# Design review: a 90-residue minibinder against TusC

The target is the sulfurtransferase complex subunit TusC from Pasteurellaceae, a member of a protein family that relays sulfur for tRNA modification. The binder is a minibinder of 90 residues, and its first two helices supply most of the contacts. Every structure and outcome below is computed; none has been measured, so read statements about binding as model predictions rather than experimental findings.

Target sequence: MKLAFVFTQSPFACAASREGLDALLAATAFAEAEDIGVFFIEDGVLNLSSALQPHLLMQKDSSAAFKLLDLYDIEQRYAAEEAWHSFGMNSQNSLIQTQLLPFNELMQKLATAEKVLTF

Starting binder sequence: SGRLLAFASYVKELGVKPEMTPVLVLLFGAVMASPRIKEQVREKVRSDNPFEKSFELIKSIFKEMGVELEEENLKNFVKALIKVFNEFEN

Computed backbone of the complex, before any changes:
């Protein structure tokens, strides 16, 4: 893993999550999809909720934007197990598949990345 | 912030079903994202009848947003909202 993109803020901090997704997708122009990892921790796991609707964000085009990871073949996607369960997330209410890991294992995986960008 | 996680914890303590937890958390996030609505909520939470006044306010806001919740979920949303305000916004 060369580039890690870490999402820590809820979708209601829209600028951070949108900026992070834009930077992530732009990185596909100069990095291979298999070299990119995407991490959802803390409030950031809420970006994946299928219950999120455009009108709740006051933005019509952003509620399902993380589905673009499937289009770009970015398969290294991780979520902190503790936060995930705390917010009631599951495979049926998530926009995309992620691998659930304990937070300490996520941090160990992040420590192997060459560059880490946090949003 | 710790507010969203605290809210999630409070609605679970009140017996909100797991499938409703992310829905209520997202609604809480939407309410808190508006400085105007947040101030209106603060005023009701600090009033002489926090639950009833907050309930009436939130019900009105959700109606304008086109949000429909079962009454029990709306009550539990308001209870958790008040608890977060007393802990974090007071």
């Amino acid at each position: 893993m060369k580039l890690a993109f870490v999402f820590t803020q809820s979708p209601f901090a829209c600028a951070a999550s949108r900026e992070g997704l834009d930077a992530l997708l732009a990185a596909t122009a100069f990095a291979e999809a298999e070299d990119i990892g995407v991490f959802f921790i803390e409030d950031g796991v809420l970006n994946l909720s299928s219950a999120l609707q455009p009108h709740l964000l006051m933005q019509k085009d952003s509620s399902a934007a993380f589905k673009l990871l499937d289009l770009y073949d970015i398969e290294q996607r991780y979520a902190a197990e503790e936060a995930w369960h705390s917010f009631g997330m599951n495979s049926q209410n998530s926009l995309i598949q992620t691998q659930l890991l304990p937070f300490n294992e996520l941090m160990q995986k992040l420590a192997t990345a060459e560059k880490v960008l946090t949003f | 912030s710790g507010r969203l996680l605290a809210f999630a914890s409070y609605v679970k303590e009140l017996g909100v079903k797991p499938e409703m937890t992310p829905v209520l958390v997202l609604l809480f996030g939407a309410v808190m994202a508006s400085p105007r609505i947040k101030e209106q909520v603060r005023e009701k939470v600090r009033s002489d009848n926090p639950f009833e006044k907050s309930f009436e306010l939130i019900k009105s806001i959700f109606k304008e947003m086109g949000v429909e919740l079962e009454e029990e979920n709306l009550k539990n949303f308001v209870k958790a909202l008040i608890k977060v305000f007393n802990e974090f916004e007071n």

The target site is largely greasy with a polar rim. Its helices contribute D43, L46, H55, L56, H85, S86 and F87, and its loops contribute S10, P11, F12, A13, S49, A51, L52, G88, M89 and N93. In the starting design, binder residues L4, L5, A8, T21 and V25 surround the target's F87. L26 reaches F12, L46, A51 and L52, while A30 sits against L56. At the rim, the side chain of K12 hydrogen-bonds to the backbone of H85 and S86, and the backbone of S1 bonds to D43.

1. The first variant carries L27N. L27 lies on the binder's helix 2, at the edge of the interface, where it only grazes the target's L56. The variant is a better predicted binder, so N27 is carried forward. N27 touches L56 no more than leucine did, though the backbone of the binder's M65 now hydrogen-bonds to the target's H55. A likely reason is that a polar side chain suits a position with so little greasy contact.

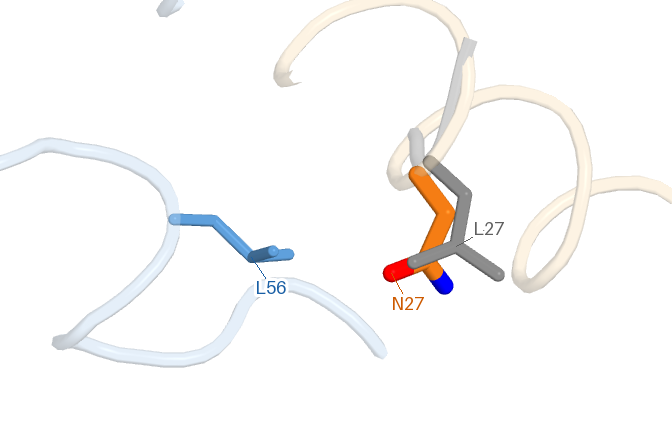
L27N, with the target's L56. In every panel, a dashed line is a polar contact in that particular model; the discussion ignores those that don't recur across predictions.

2. The next variant joins two mutations, L4E/T21V. On helix 1, L4 rests against the target's D43 and F87; on helix 2, T21 also touches F87. The pair is predicted to bind worse, and the best design so far is unchanged. Both new side chains keep their predecessors' contacts, but E4 brings a negative charge close to D43, and the M65 bond to H55 disappears. Repulsion between the two acids probably contributes, though the pair cannot show how much V21 matters.

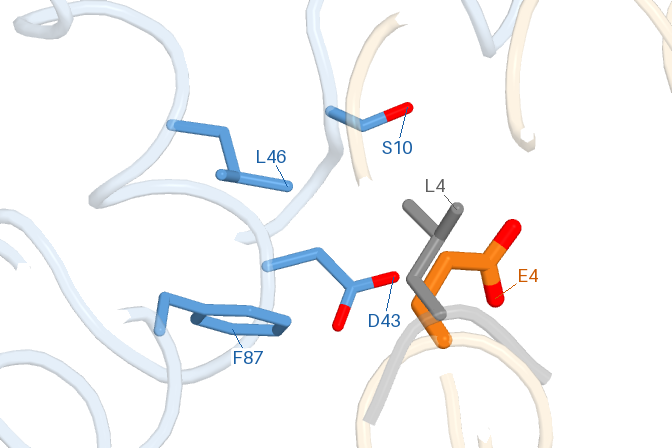
L4E, with the target's S10, D43, L46 and F87.

3. V25I is a subtle mutation on helix 2, adding one carbon to a side chain that sits between the target's L46 and F87. It is a poorer predicted binder, and V25 stays. I25 touches the same two residues, so the contacts do not explain the loss; a lack of room for the extra bulk is one possibility.

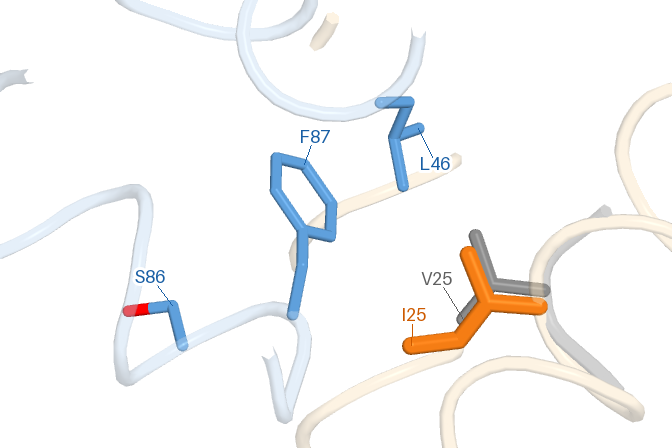
V25I, with the target's L46, S86 and F87.

4. A30R replaces a small helix 2 residue that lies against the target's L56. The mutation is predicted to destabilize the complex severely, and A30 is kept. The model no longer places the binder with confidence, so no new contacts can be read. The likely problem is a long, charged side chain where a small one had met a greasy leucine.

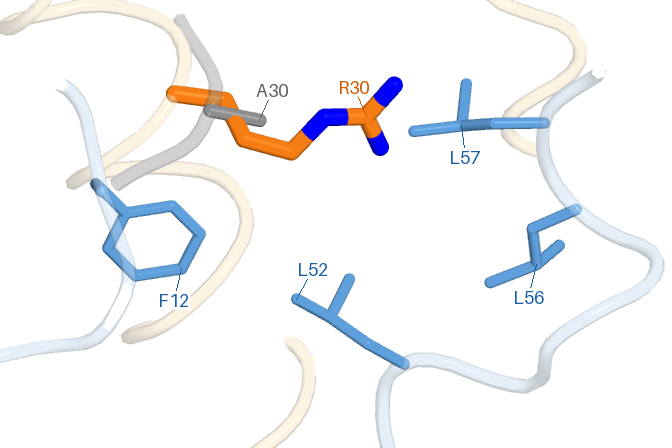
A30R, with the target's F12, L52, L56 and L57.

5. N27H/A33G changes two helix 2 positions. In the best design so far, N27 grazes the target's L56 and A33 rests on F12. Together the mutations give a predicted loss, and neither is kept. H27 makes fuller contact with L56, but G33 has no steady contact with the target, and the M65 bond to H55 is gone. Losing the methyl group that met F12 may outweigh the gain at L56, although the two effects are not separated.

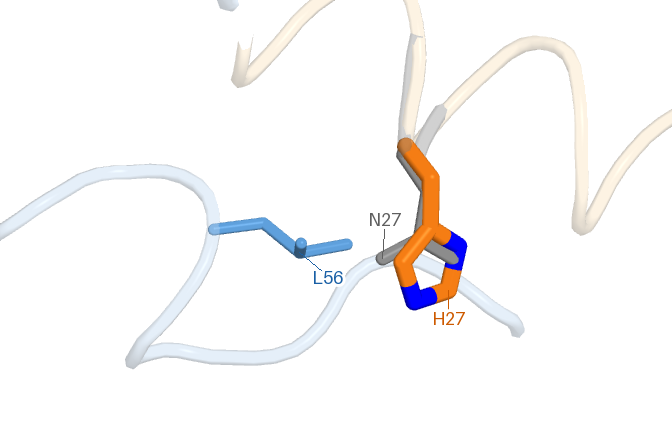
N27H, with the target's L56.

6. A8Y/G29N spans both helices. A8, on helix 1, sits against the target's F87, and G29, on helix 2, just reaches F12. This variant is by a wide margin a poorer predicted binder, and the best design so far stands. The model finds no trustworthy placement for either new side chain. Tyrosine's bulk beside F87 is a plausible cause, but the pair leaves the share of N29 open.

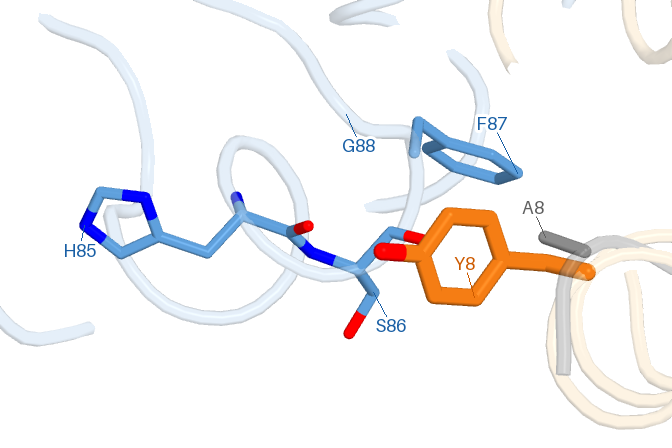
A8Y laid onto the earlier design's pose, with the target's H85, S86, F87 and G88.

7. K12A/P22S tests two places near the rim. K12 hydrogen-bonds through its side chain to the backbone of the target's H85 and S86 and also touches S86; P22 lies against G88. The outcome is a near tie, and the mutations are not carried forward. A12 loses steady contact with the target, S22 stays on G88, and the binder's L26 gains contact with S49. Perhaps the lysine bonds are worth little here, or the other changes offset their loss.

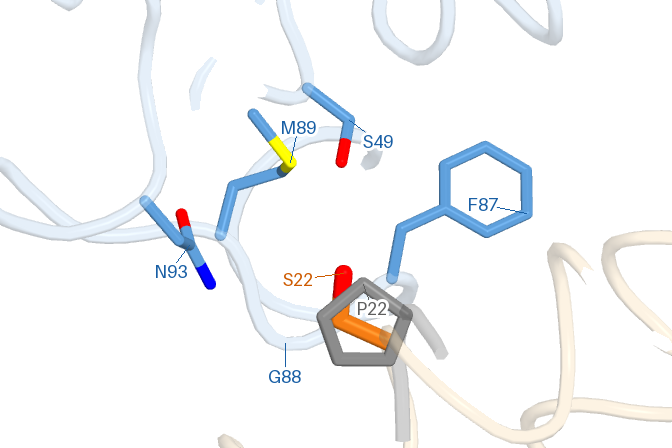
P22S, with the target's S49, F87, G88, M89 and N93.

8. A8M returns to the alanine on helix 1 that meets the target's F87, this time alone. The predicted loss is large, and A8 remains. No reliable pose emerges. Methionine is greasy, as this neighborhood would seem to want, so its size is the likelier difficulty.

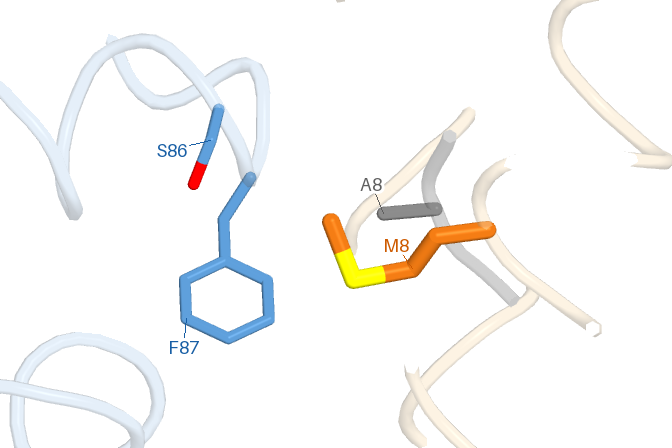
A8M, with the target's S86 and F87.

9. P18E/T21L alters two helix 2 positions. P18 makes only slight contact with the target's G88, and T21 touches F87. The variant is predicted to stabilize the complex, and E18 and L21 join N27 in the best design so far. L21 now covers both F87 and G88, while E18 still only skims G88. The gain comes despite losing K12's bond to the backbone of H85 and M65's bond to H55. Larger greasy contact from leucine is a reasonable explanation, but the credit cannot be divided.

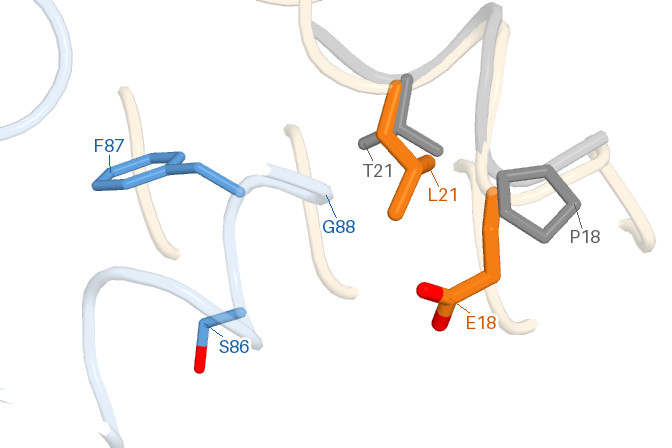
P18E and T21L, with the target's S86, F87 and G88.

10. L21F/L26M exchanges greasy side chains for other greasy ones. L21 covers the target's F87 and G88; L26 fills the area formed by F12, L46, A51 and L52. The variant is predicted to bind far worse, so both leucines stay. Oddly, F21 and M26 keep all those contacts, and M65's bond to H55 even returns. The contacts therefore do not account for the result; changed side-chain shape may matter, but that is a guess.

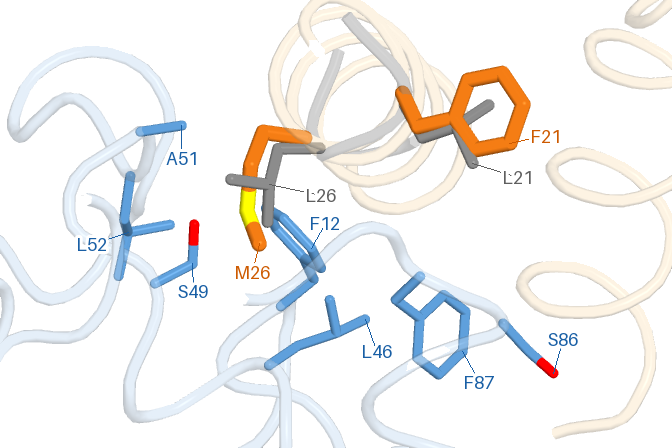
L21F and L26M, with the target's F12, L46, S49, A51, L52, S86 and F87.

11. G29I/A33K puts larger side chains at two helix 2 positions that each brush against the target's F12. It is a much poorer predicted binder, and G29 and A33 are retained. Neither new residue can be placed with confidence. Added size near F12 may be the shared fault, though the pair does not reveal which mutation does more harm.

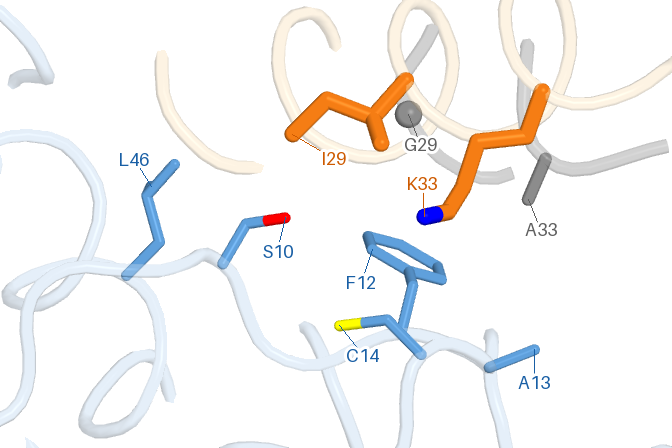
G29I and A33K, with the target's S10, F12, A13, C14 and L46.

12. A8H places an aromatic, more polar side chain where A8 meets the target's F87. The complex is again predicted to be strongly destabilized, and alanine is kept. The pose is too uncertain to yield contacts. Histidine shares its greater size with the tyrosine and methionine tried here, which fits the idea that space is short.

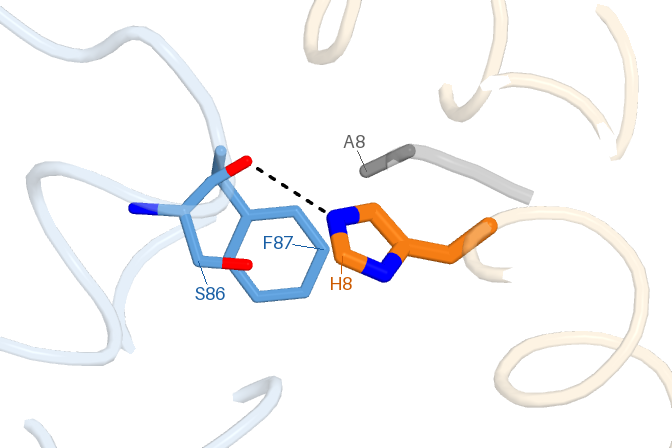
A8H, with the target's S86 and F87.

13. V25N/V67H pairs a core position with a peripheral one. V25 sits against the target's L46 and F87, whereas V67, in a binder loop, only grazes H55. The predicted loss is large, and both valines stay. No dependable contacts remain to compare. Placing a polar amide between two greasy residues is the likelier cost, but H67 cannot be cleared on this evidence.

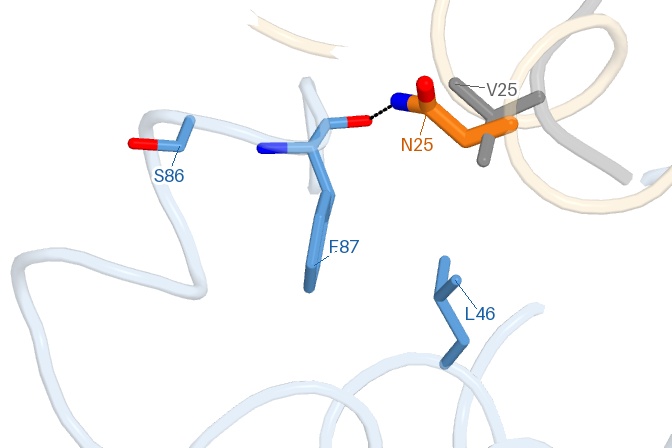
V25N, with the target's L46, S86 and F87.

14. L21F/P22Y sets two aromatic residues side by side on helix 2. L21 covers the target's F87 and G88, and P22 also lies on G88. The variant falls far behind as a predicted binder, leaving the best design so far in place. The model cannot settle the pose. Crowding by two large rings is plausible, with the blame undivided.

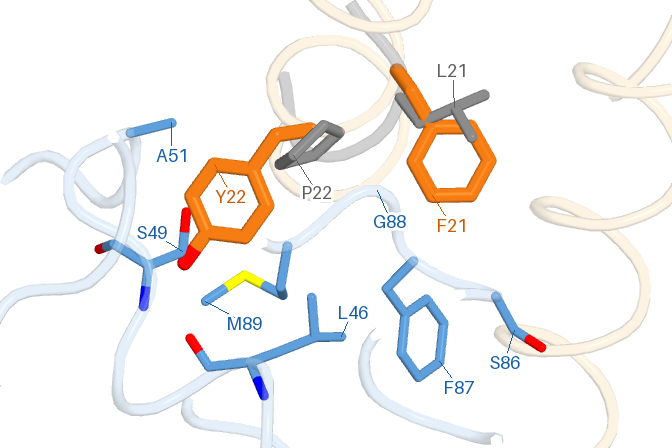
L21F and P22Y laid onto the earlier design's pose, with the target's L46, S49, A51, S86, F87, G88 and M89.

15. L5E/L26D puts acids at two greasy positions. L5, on helix 1, rests on the target's F87; L26, on helix 2, meets F12, L46, A51 and L52. Binding is predicted to be far worse, and both leucines remain. The interface is no longer modelled with confidence. Burying negative charge against greasy residues probably explains much of this, though the separate costs are unknown.

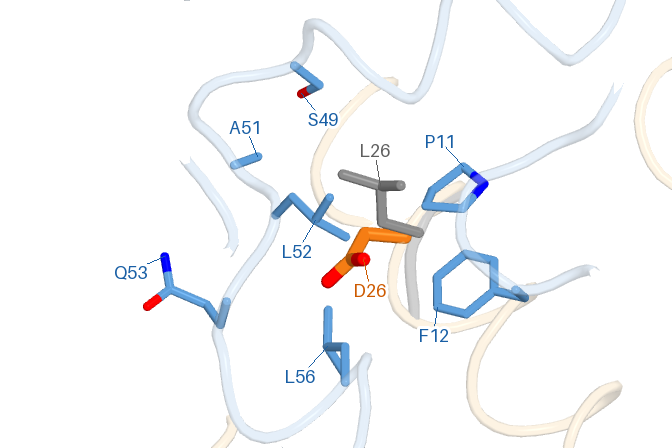
L26D laid onto the earlier design's pose, with the target's P11, F12, S49, A51, L52, Q53 and L56.

16. G29D gives a side chain to the helix 2 glycine that grazes the target's F12. The variant is a better predicted binder, and D29 enters the best design so far. D29 hydrogen-bonds to S10 and to the backbone of F12, and also rests against F12. Nearby, L26 trades its contact with F12 for one with P11. The new polar bonds, which glycine has no side chain to make, are the likely source of the gain.

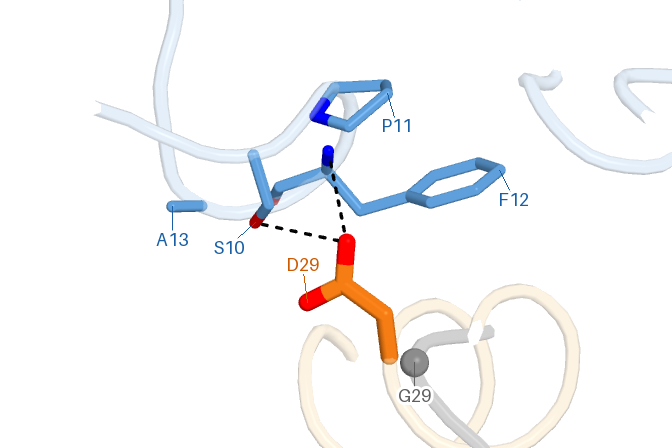
G29D, with the target's S10, P11, F12 and A13.

17. L4W enlarges the helix 1 residue that touches the target's D43 and F87. It is predicted to bind far worse, so L4 stays. W4 keeps both contacts and adds S10 and A13; D29 gains a bond to the backbone of A13, A33 touches A13, and A30 leaves F12. More contact does not bring a better prediction, and the contacts alone do not say why. Tryptophan's bulk may strain the fit.

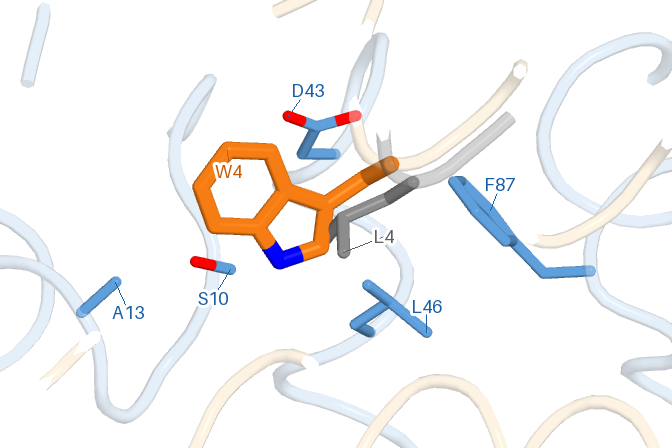
L4W, with the target's S10, A13, D43, L46 and F87.

18. V67D changes the loop residue that brushes the target's H55 and L56. The prediction barely moves, and the mutation is not adopted. D67 makes fuller contact with both residues, yet this brings no clear benefit, perhaps because the position lies at the margin of the interface.

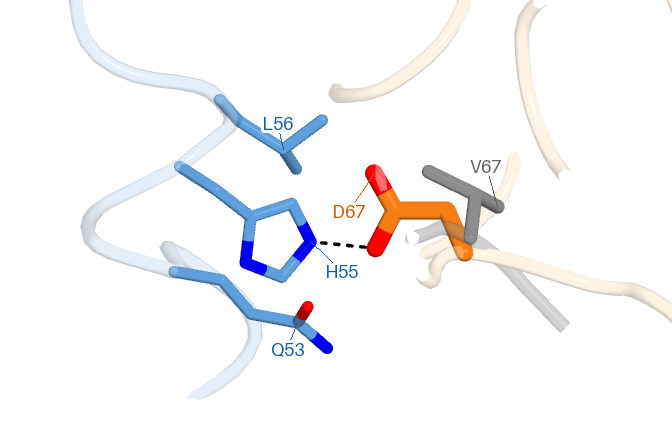
V67D, with the target's Q53, H55 and L56.

The overall best is the variant from paragraph 16, which carries L27N, P18E, T21L and G29D. It is a far better predicted binder than the starting design, and its interface is modelled with confidence.

Final binder sequence: SGRLLAFASYVKELGVKEEMLPVLVLNFDAVMASPRIKEQVREKVRSDNPFEKSFELIKSIFKEMGVELEEENLKNFVKALIKVFNEFEN

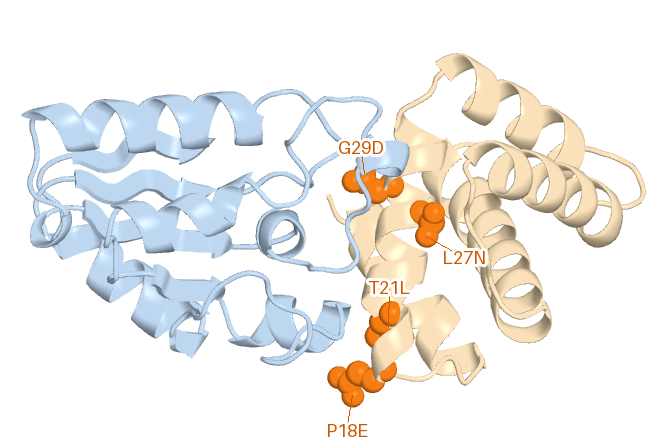
The whole final complex, with the target pale blue, the binder pale orange and the side chains that differ from the start shown as orange spheres.

What the predictions favor is a close, greasy fit around the target's F87, with polar groups kept to selected places. Position 8 needs a small residue: alanine outperforms tyrosine, methionine and histidine, although tyrosine was tried only alongside G29N. Position 4 favors leucine over a bulky tryptophan and, in a paired test, over an acid facing D43. Position 25 favors valine; even isoleucine costs something. Leucine is the best choice seen at 21 and 26, and phenylalanine at 21 fails in both pairs that contain it. Leucine at 5 also looks worth keeping, though its only test came with L26D.

Near F12, aspartate at 29 is the clearest polar gain, because it was tested alone and forms bonds with S10 and the F12 backbone. Positions 30 and 33 favor alanine, with firmer evidence at 30, where arginine alone is very costly. Asparagine suits the lightly touched position 27, and glutamate at 18 is acceptable beside L21. Positions 12 and 22 tolerate the small changes tried together, and 67 tolerates aspartate. The main things to avoid are added bulk at position 8, charge against the greasy surface, and the assumption that more contact means better predicted binding.